# Nanobody interface with the Klebsiella pneumoniae tail fiber assembly protein

Target sequence: MNELKYFISVDSASYVNGMFIAFNEQDEAKYKTQELIELSQSVFESVGPDSIYADGAVKQGAPRITQLDATQASAIQASLTDAAMQSISVLQLKLLAGRTLTDSEKNKLNTTLDYIDAVAAIDVNSAPDIIWPLCDDVG

Starting nanobody, numbered sequentially rather than by an antibody scheme: QVQLQESGGGLVQAGGSLRLSCAVSGIFLSLLNMYWYRQAPGKQRELVAIIPVFGSANYADSAKGRFTISRDNTKNTVYLQMDNLKPEDTAVYYCNADGGGTSYWGQGTQVTVSS

In silico complex, binder last:
Amino acid sequence: MNELKYFISVDSASYVNGMFIAFNEQDEAKYKTQELIELSQSVFESVGPDSIYADGAVKQGAPRITQLDATQASAIQASLTDAAMQSISVLQLKLLAGRTLTDSEKNKLNTTLDYIDAVAAIDVNSAPDIIWPLCDDVG
Amino acid sequence: QVQLQESGGGLVQAGGSLRLSCAVSGIFLSLLNMYWYRQAPGKQRELVAIIPVFGSANYADSAKGRFTISRDNTKNTVYLQMDNLKPEDTAVYYCNADGGGTSYWGQGTQVTVSS
């Protein structure tokens, strides 16, 4: 088979619960016999933990991911905080040196501090029902 | 910021084994579809294995029975165990991740299998 084919399965609530790549014609025939849903590559690559399949499309569903535990969540909370702190380390040094930040630098600092506060406020014991904040480090 | 860093490549004799690692930072490994690709000189990059966020690992025909992809969520690391290596397996191996519409790539690790 010269081209990979991409398939998903869904549960009774239409949440994606399986993802499959057909590397050959036997794989493809097997997945079609199981009546799995074929997707384009770009749509398949957009599937995440709370994706649903509805109206011929993959969409973001309400959060119900169950793959995380509190230990994994705590480790990621720490990693996200450390990375965010590192991304503003030069700005911290500029403030300590008494320099005035540009408007772009002030926005990055404040956005990153808000992100750090949101990450720190996460109750890791509510895993796997955690919604992680996003940080745009280029903004 | 999400980062993927591969390691474990090197030179090995045919019939030997290597274990590649992909350390993920900045995001939960368990939220991602994780892939191993490889690219030999003069060839197109090809998918070797996937361990999806949901379901069992899938393998390219060239890898079935010899390679095993696995994940350790506590170390936020994905592995590719490569057994019974052949000179045809010589390539740069790349870790790739996606989820929620965003894709991430590592820098690659060289695997060289001598006859």

Every structure, and every gain, loss or lack of change in binding, is computed rather than measured.

## The three CDR loops

Should Tyr35Val/Pro52Ala be made, recognition of the target is predicted to deteriorate. In the starting binder, Tyr35 of CDR1 grazes target Ile21, Phe44 and Glu45, while Pro52 of CDR2 rests on target Met19. The variant cannot be placed reliably, so its contacts are unknown. Lost bulk or a looser CDR2 could be responsible, and the starting design remains the running best.

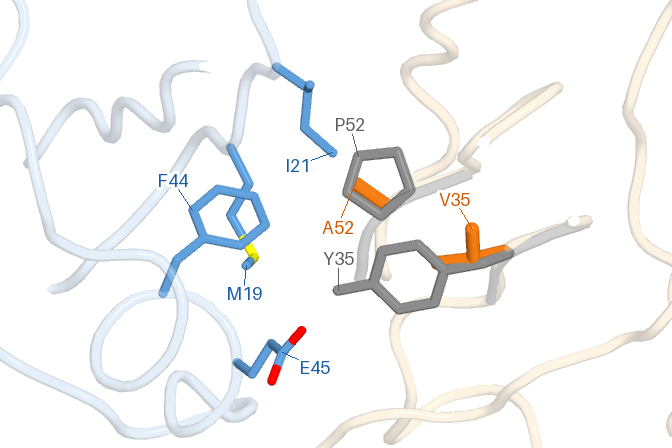
Tyr35Val/Pro52Ala laid onto the earlier pose near target Met19, Ile21, Phe44 and Glu45, with old side chains gray, new ones orange and target residues blue. Only one of the repeated predictions is pictured each time, with dashes for its possible hydrogen bonds; only those that persist from model to model count as bonds in the text.

Carrying Phe28Tyr/Gly100Ile, the nanobody is predicted to bind more strongly than the running best. The pose shifts, and the binder's ring at position 28 moves from target Ile76 and Trp132 to Gln72, a polar neighbor that may suit tyrosine. In CDR3, Ile100 takes up hydrophobic packing on target Ile76, in place of the glycine's backbone hydrogen bond with target Ser46. Neither replacement can be credited alone, and both are carried forward.

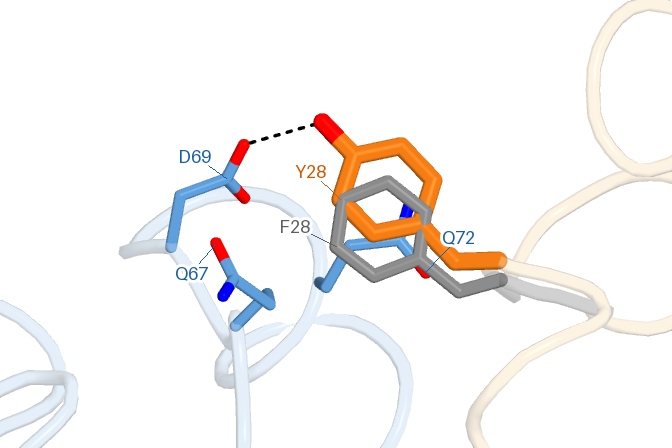
Phe28Tyr near target Gln67, Asp69 and Gln72, with the old binder laid onto the new pose.

## CDR3 and target Glu45

The Asp98Ser variant is computed to bind the target better. Binder Asp98 holds a negative charge close to that of target Glu45. Serine keeps the packing, removes the likely repulsion and hydrogen-bonds to the Glu45 backbone. The binder's N-terminus also gains contacts, Gln1 with target Asp82 and Val2 with target Ala75. Ser98 joins the running best.

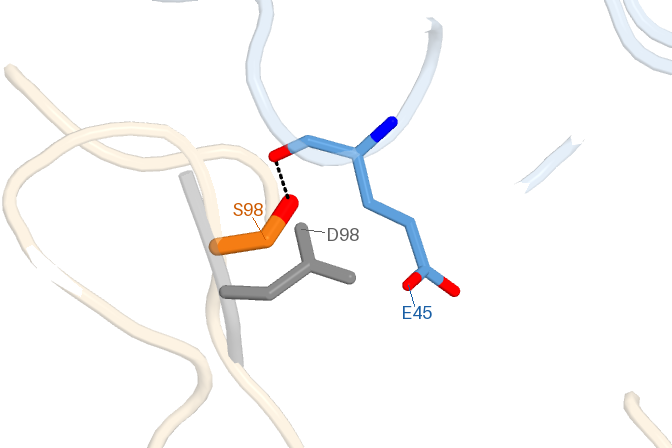
Asp98Ser beside target Glu45.

In the presence of Gly99Arg, predicted binding appears diminished. Binder Gly99 makes a backbone hydrogen bond with target Glu45, whereas the arginine bonds to target Ser79 in a shifted pose. The binder's Gln1 and Val2 lose contacts with target Ala75, Ala78 and Asp82. These losses seem to outweigh the gains elsewhere, and glycine stays.

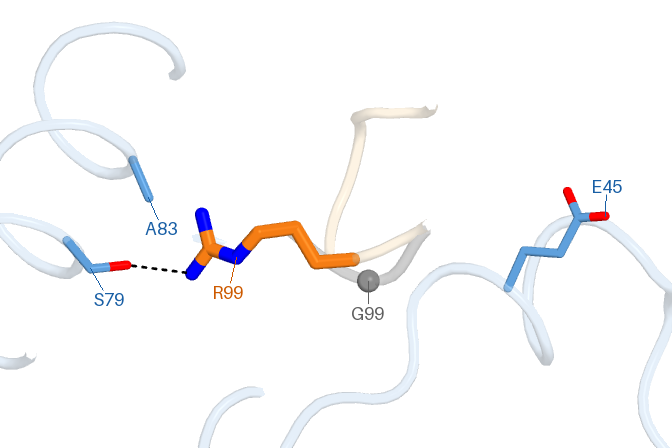
Gly99Arg near target Glu45, Ser79 and Ala83, with the old binder laid onto the new pose.

In this model, Ser98Phe leaves the binder far worse at binding the target. The ring still lies against target Glu45 but cannot make the serine's hydrogen bond. Binder Gly99 also loses its backbone bond to Glu45, and N-terminal packing drops away, suggesting that the bulk disturbs the loop. Serine is retained.

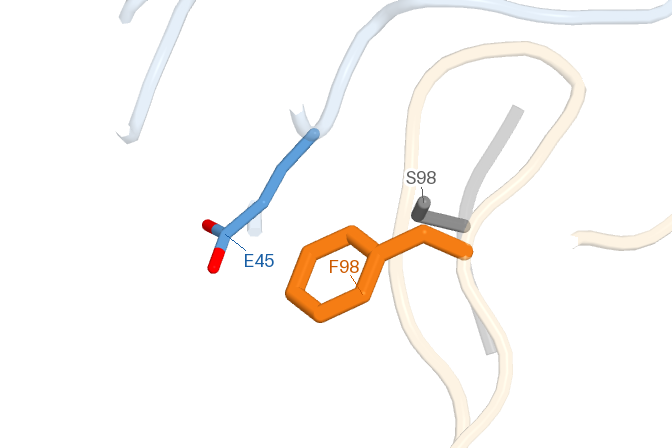
Ser98Phe beside target Glu45.

## The target strand around Ile21

Should Asn58Pro be made, recognition is expected to deteriorate sharply. Asn58, in the binder's CDR2, hydrogen-bonds to the backbone of target Ile21, and the variant has no dependable pose. Proline cannot donate a hydrogen bond and also restricts the backbone, which may distort this part of the binder. It is not adopted.

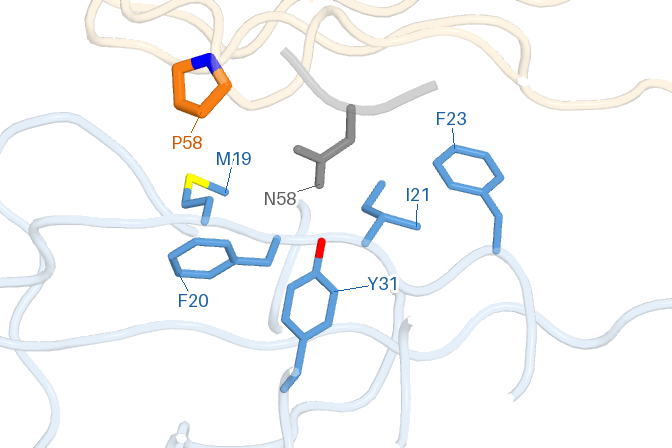
Asn58Pro laid onto the earlier pose near target Met19, Phe20, Ile21, Phe23 and Tyr31.

Carrying Asn58Ser/Thr102Arg, the nanobody is predicted to bind much like the running best. Binder Ser58 gives up the bond to target Ile21 and only brushes target Phe23. In CDR3, position 102 trades packing on target Leu80 for a salt bridge with target Asp82, while some N-terminal packing is lost. The changes may offset each other, or proline's harm may owe more to its shape than to the missing bond. Neither replacement is kept.

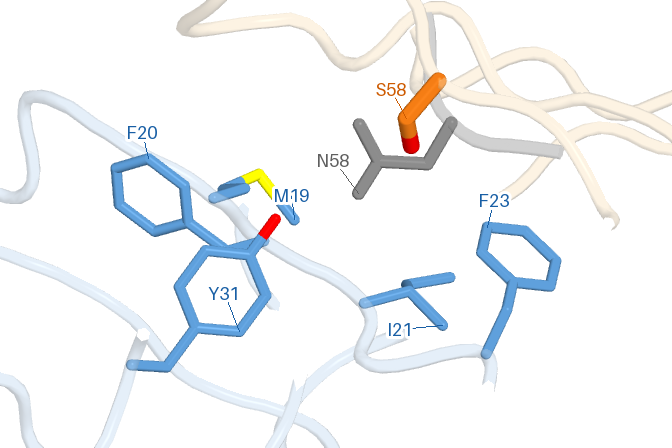
Asn58Ser near target Met19, Phe20, Ile21, Phe23 and Tyr31.

## Target Glu45 to Pro49 and the surrounding surface

The Ser98Ala variant is computed to bind the target worse. Alanine still sits against target Glu45 but has no hydroxyl to bond with its backbone. Since both side chains are small and uncharged, the comparison suggests that serine contributes through its hydrogen bond as well as by avoiding repulsion. Ser98 stays.

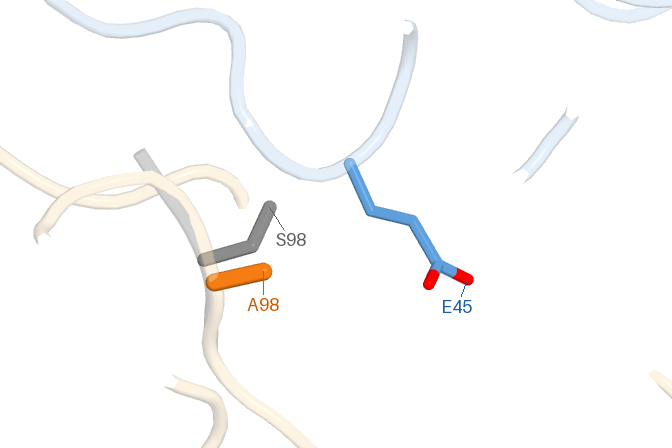
Ser98Ala beside target Glu45.

In the presence of Tyr35Glu/Phe54Asn, predicted binding appears greatly diminished. Binder Phe54 covers target Val16, Asn17, Gly18, Pro49 and Ile65, and forms a backbone hydrogen bond with target Met19. No trustworthy pose emerges for the variant. Asparagine would offer this patch little hydrophobic surface, and binder Glu35 could bring a like charge near target Glu45. Either might explain the result, and both are discarded.

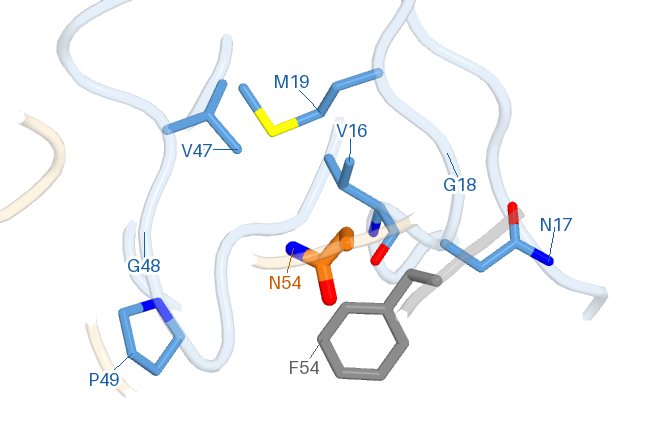
Phe54Asn near target Val16 to Met19 and Val47 to Pro49.

In this model, Tyr59Asp/Ile100Leu leaves the binder much worse at binding. Binder position 59 only skims target Phe23 before and after. Binder Ile100 packs against target Pro49 and Ile76, which leucine scarcely reaches, and the shifted pose loses N-terminal contacts. These changes do not clearly account for so large a drop, and the new charge at position 59 may contribute. The running best stands.

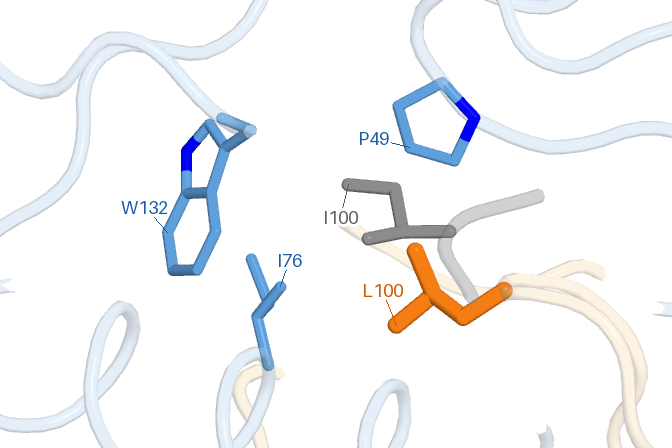
Ile100Leu near target Pro49, Ile76 and Trp132.

Should Phe54Leu/Ile100Gly be made, recognition is predicted to improve. Binder Leu54 keeps the backbone bond with target Met19 and packs against target Val16, Met19 and Pro49. The restored Gly100 leaves target Ile76 and lightly touches target Ser46. As the pose shifts, binder Val53 settles on target Gly48 and Pro49, although N-terminal contacts are lost. A better fit of CDR2 is plausible, but the replacements are not tested separately. Both enter the running best.

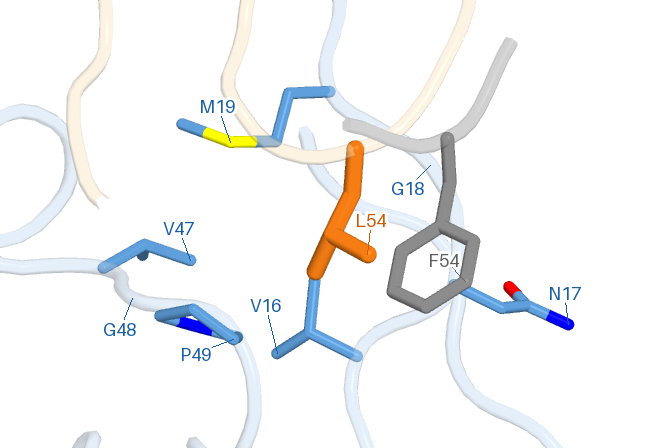
Phe54Leu near target Val16 to Met19 and Val47 to Pro49.

## The rim of the interface

Carrying Ser56Pro/Gly99Arg, the nanobody is predicted to be no different a binder from the running best. In CDR2, position 56 exchanges a faint contact with target Met19 for packing on target Phe20, while binder Tyr28 loses its packing on target Gln72. Binder position 99 only grazes target Glu45 as either residue. The pair is not kept.

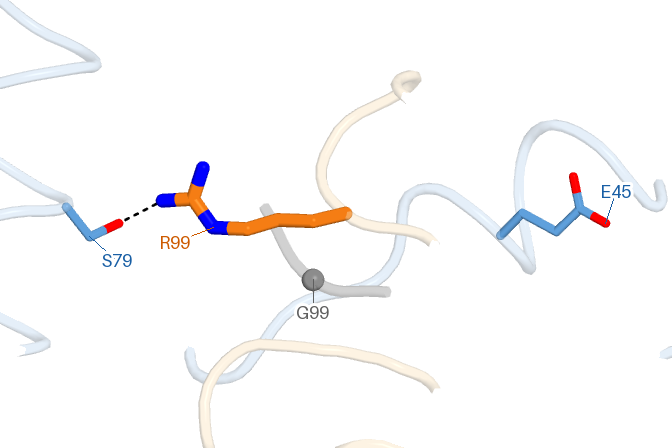
Gly99Arg near target Glu45 and Ser79.

The Ala57Pro/Gly99Arg variant is computed to bind about the same. Binder position 57 has no steady target contact either way, and Arg99 hydrogen-bonds to target Ser79 without evident benefit. Arginine may cost less here than earlier because the Gly99 backbone bond and the N-terminal contacts it displaced are already absent. The running best is unchanged.

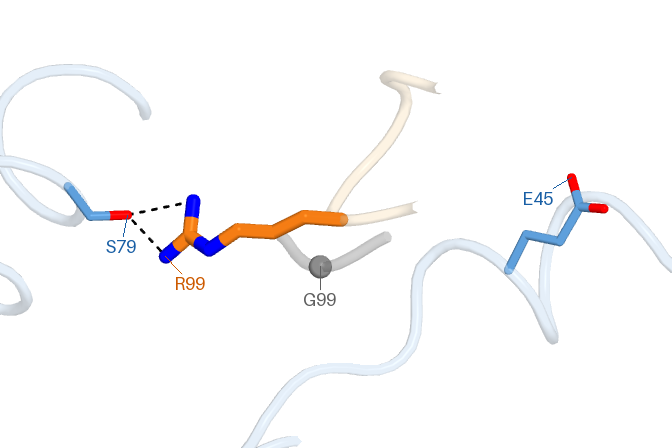
Gly99Arg with target Glu45 and Ser79.

In the presence of Leu29Ser/Gly99Arg, predicted binding appears unaffected. Position 29, in the binder's CDR1, makes no lasting contact as leucine or serine. Binder Arg99 only brushes target Glu45, Ser46, Gly48 and Pro49. Its differing contacts across these steps suggest that it has no settled partner, and neither replacement is adopted.

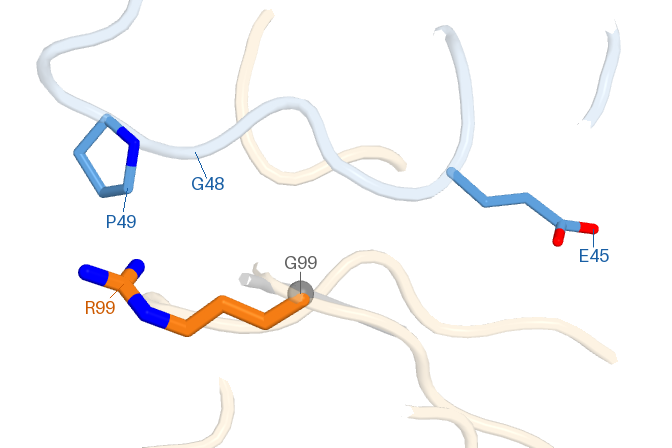
Gly99Arg near target Glu45, Gly48 and Pro49, with the old binder laid onto the new pose.

In this model, Tyr28Met leaves the binder no better or worse at binding. Binder Tyr28 rests on target Thr71 and Gln72 in a helix, and methionine keeps the Gln72 contact. An aromatic ring therefore seems unnecessary here, though tyrosine stays.

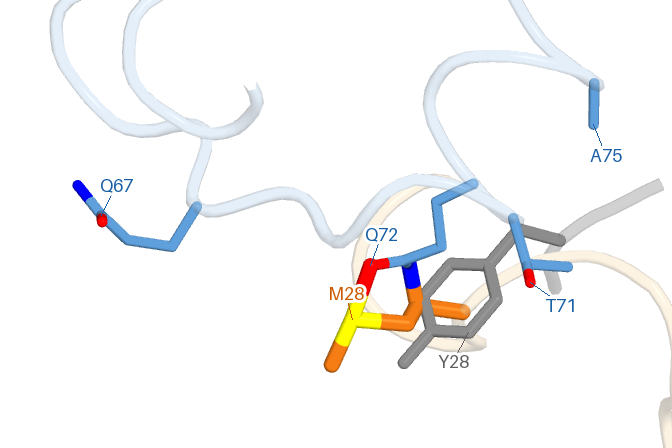
Tyr28Met near target Gln67, Thr71, Gln72 and Ala75.

Should Leu29Ser/Ser56Pro be made, recognition is expected to continue essentially unaltered. Binder position 29 remains out of steady contact, and Pro56 only skims target Met19 and Phe20. Binder Gly100 gains a backbone hydrogen bond with target Ser46 while Tyr28 loses packing on target Gln72, which may balance out. The pair is not carried forward.

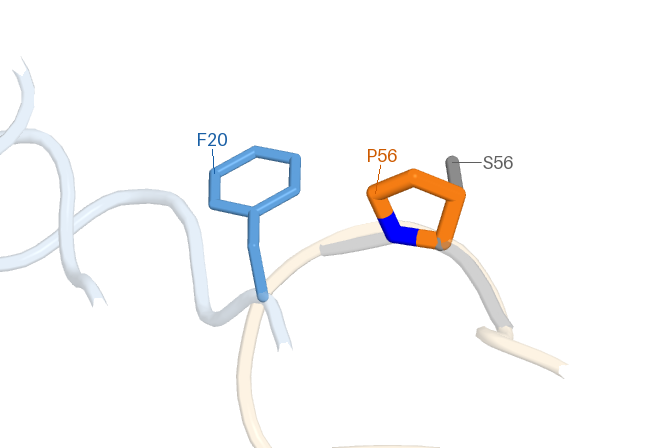
Ser56Pro near target Phe20, with the old binder laid onto the new pose.

## The final interface

The best design carries Phe28Tyr/Phe54Leu/Asp98Ser and is predicted to bind far better than the starting nanobody, with a moderately confident interface.

Final sequence: QVQLQESGGGLVQAGGSLRLSCAVSGIYLSLLNMYWYRQAPGKQRELVAIIPVLGSANYADSAKGRFTISRDNTKNTVYLQMDNLKPEDTAVYYCNASGGGTSYWGQGTQVTVSS

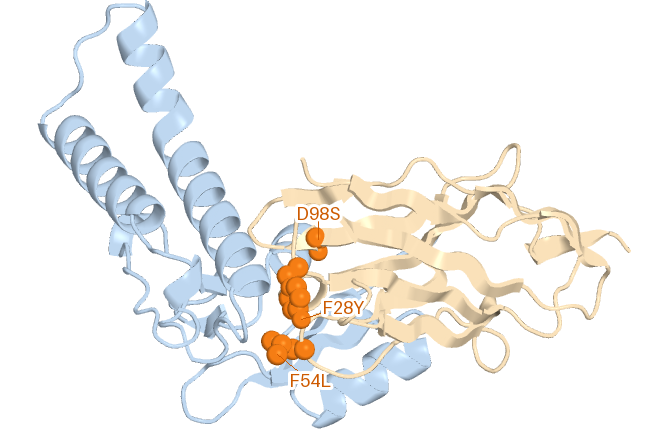
The final complex, with the target pale blue, the binder pale orange and side chains that differ from the start as orange spheres.

The modelled interface rests on hydrophobic cover of the target's strand from Met19 to Ile21 and its neighboring loops. Binder Leu47 and Ile50 meet target Ile21, Pro52 and Leu54 meet target Met19, and Leu31, Val53 and Leu54 meet target Pro49. Binder Asn33, Leu54 and Asn58 hydrogen-bond to the backbone of target Val47, Met19 and Ile21, respectively, and binder Lys64 forms a salt bridge with target Asp27. Many of these binder positions are never varied, so their roles are inferred from structure alone.

The predictions most clearly favor a small, uncharged hydrogen-bonding side chain at binder position 98, where serine outperforms aspartate, alanine and phenylalanine beside target Glu45. They also favor a hydrophobic residue at 54, with leucine accompanied by Gly100, and accept tyrosine or methionine at 28. The tested replacements at 29, 56 and 57 appear tolerated, while arginine at 99 is neutral at best. The predictions argue against proline at 58 and, from paired replacements only, against Tyr35Val/Pro52Ala, Tyr35Glu/Phe54Asn and Tyr59Asp/Ile100Leu.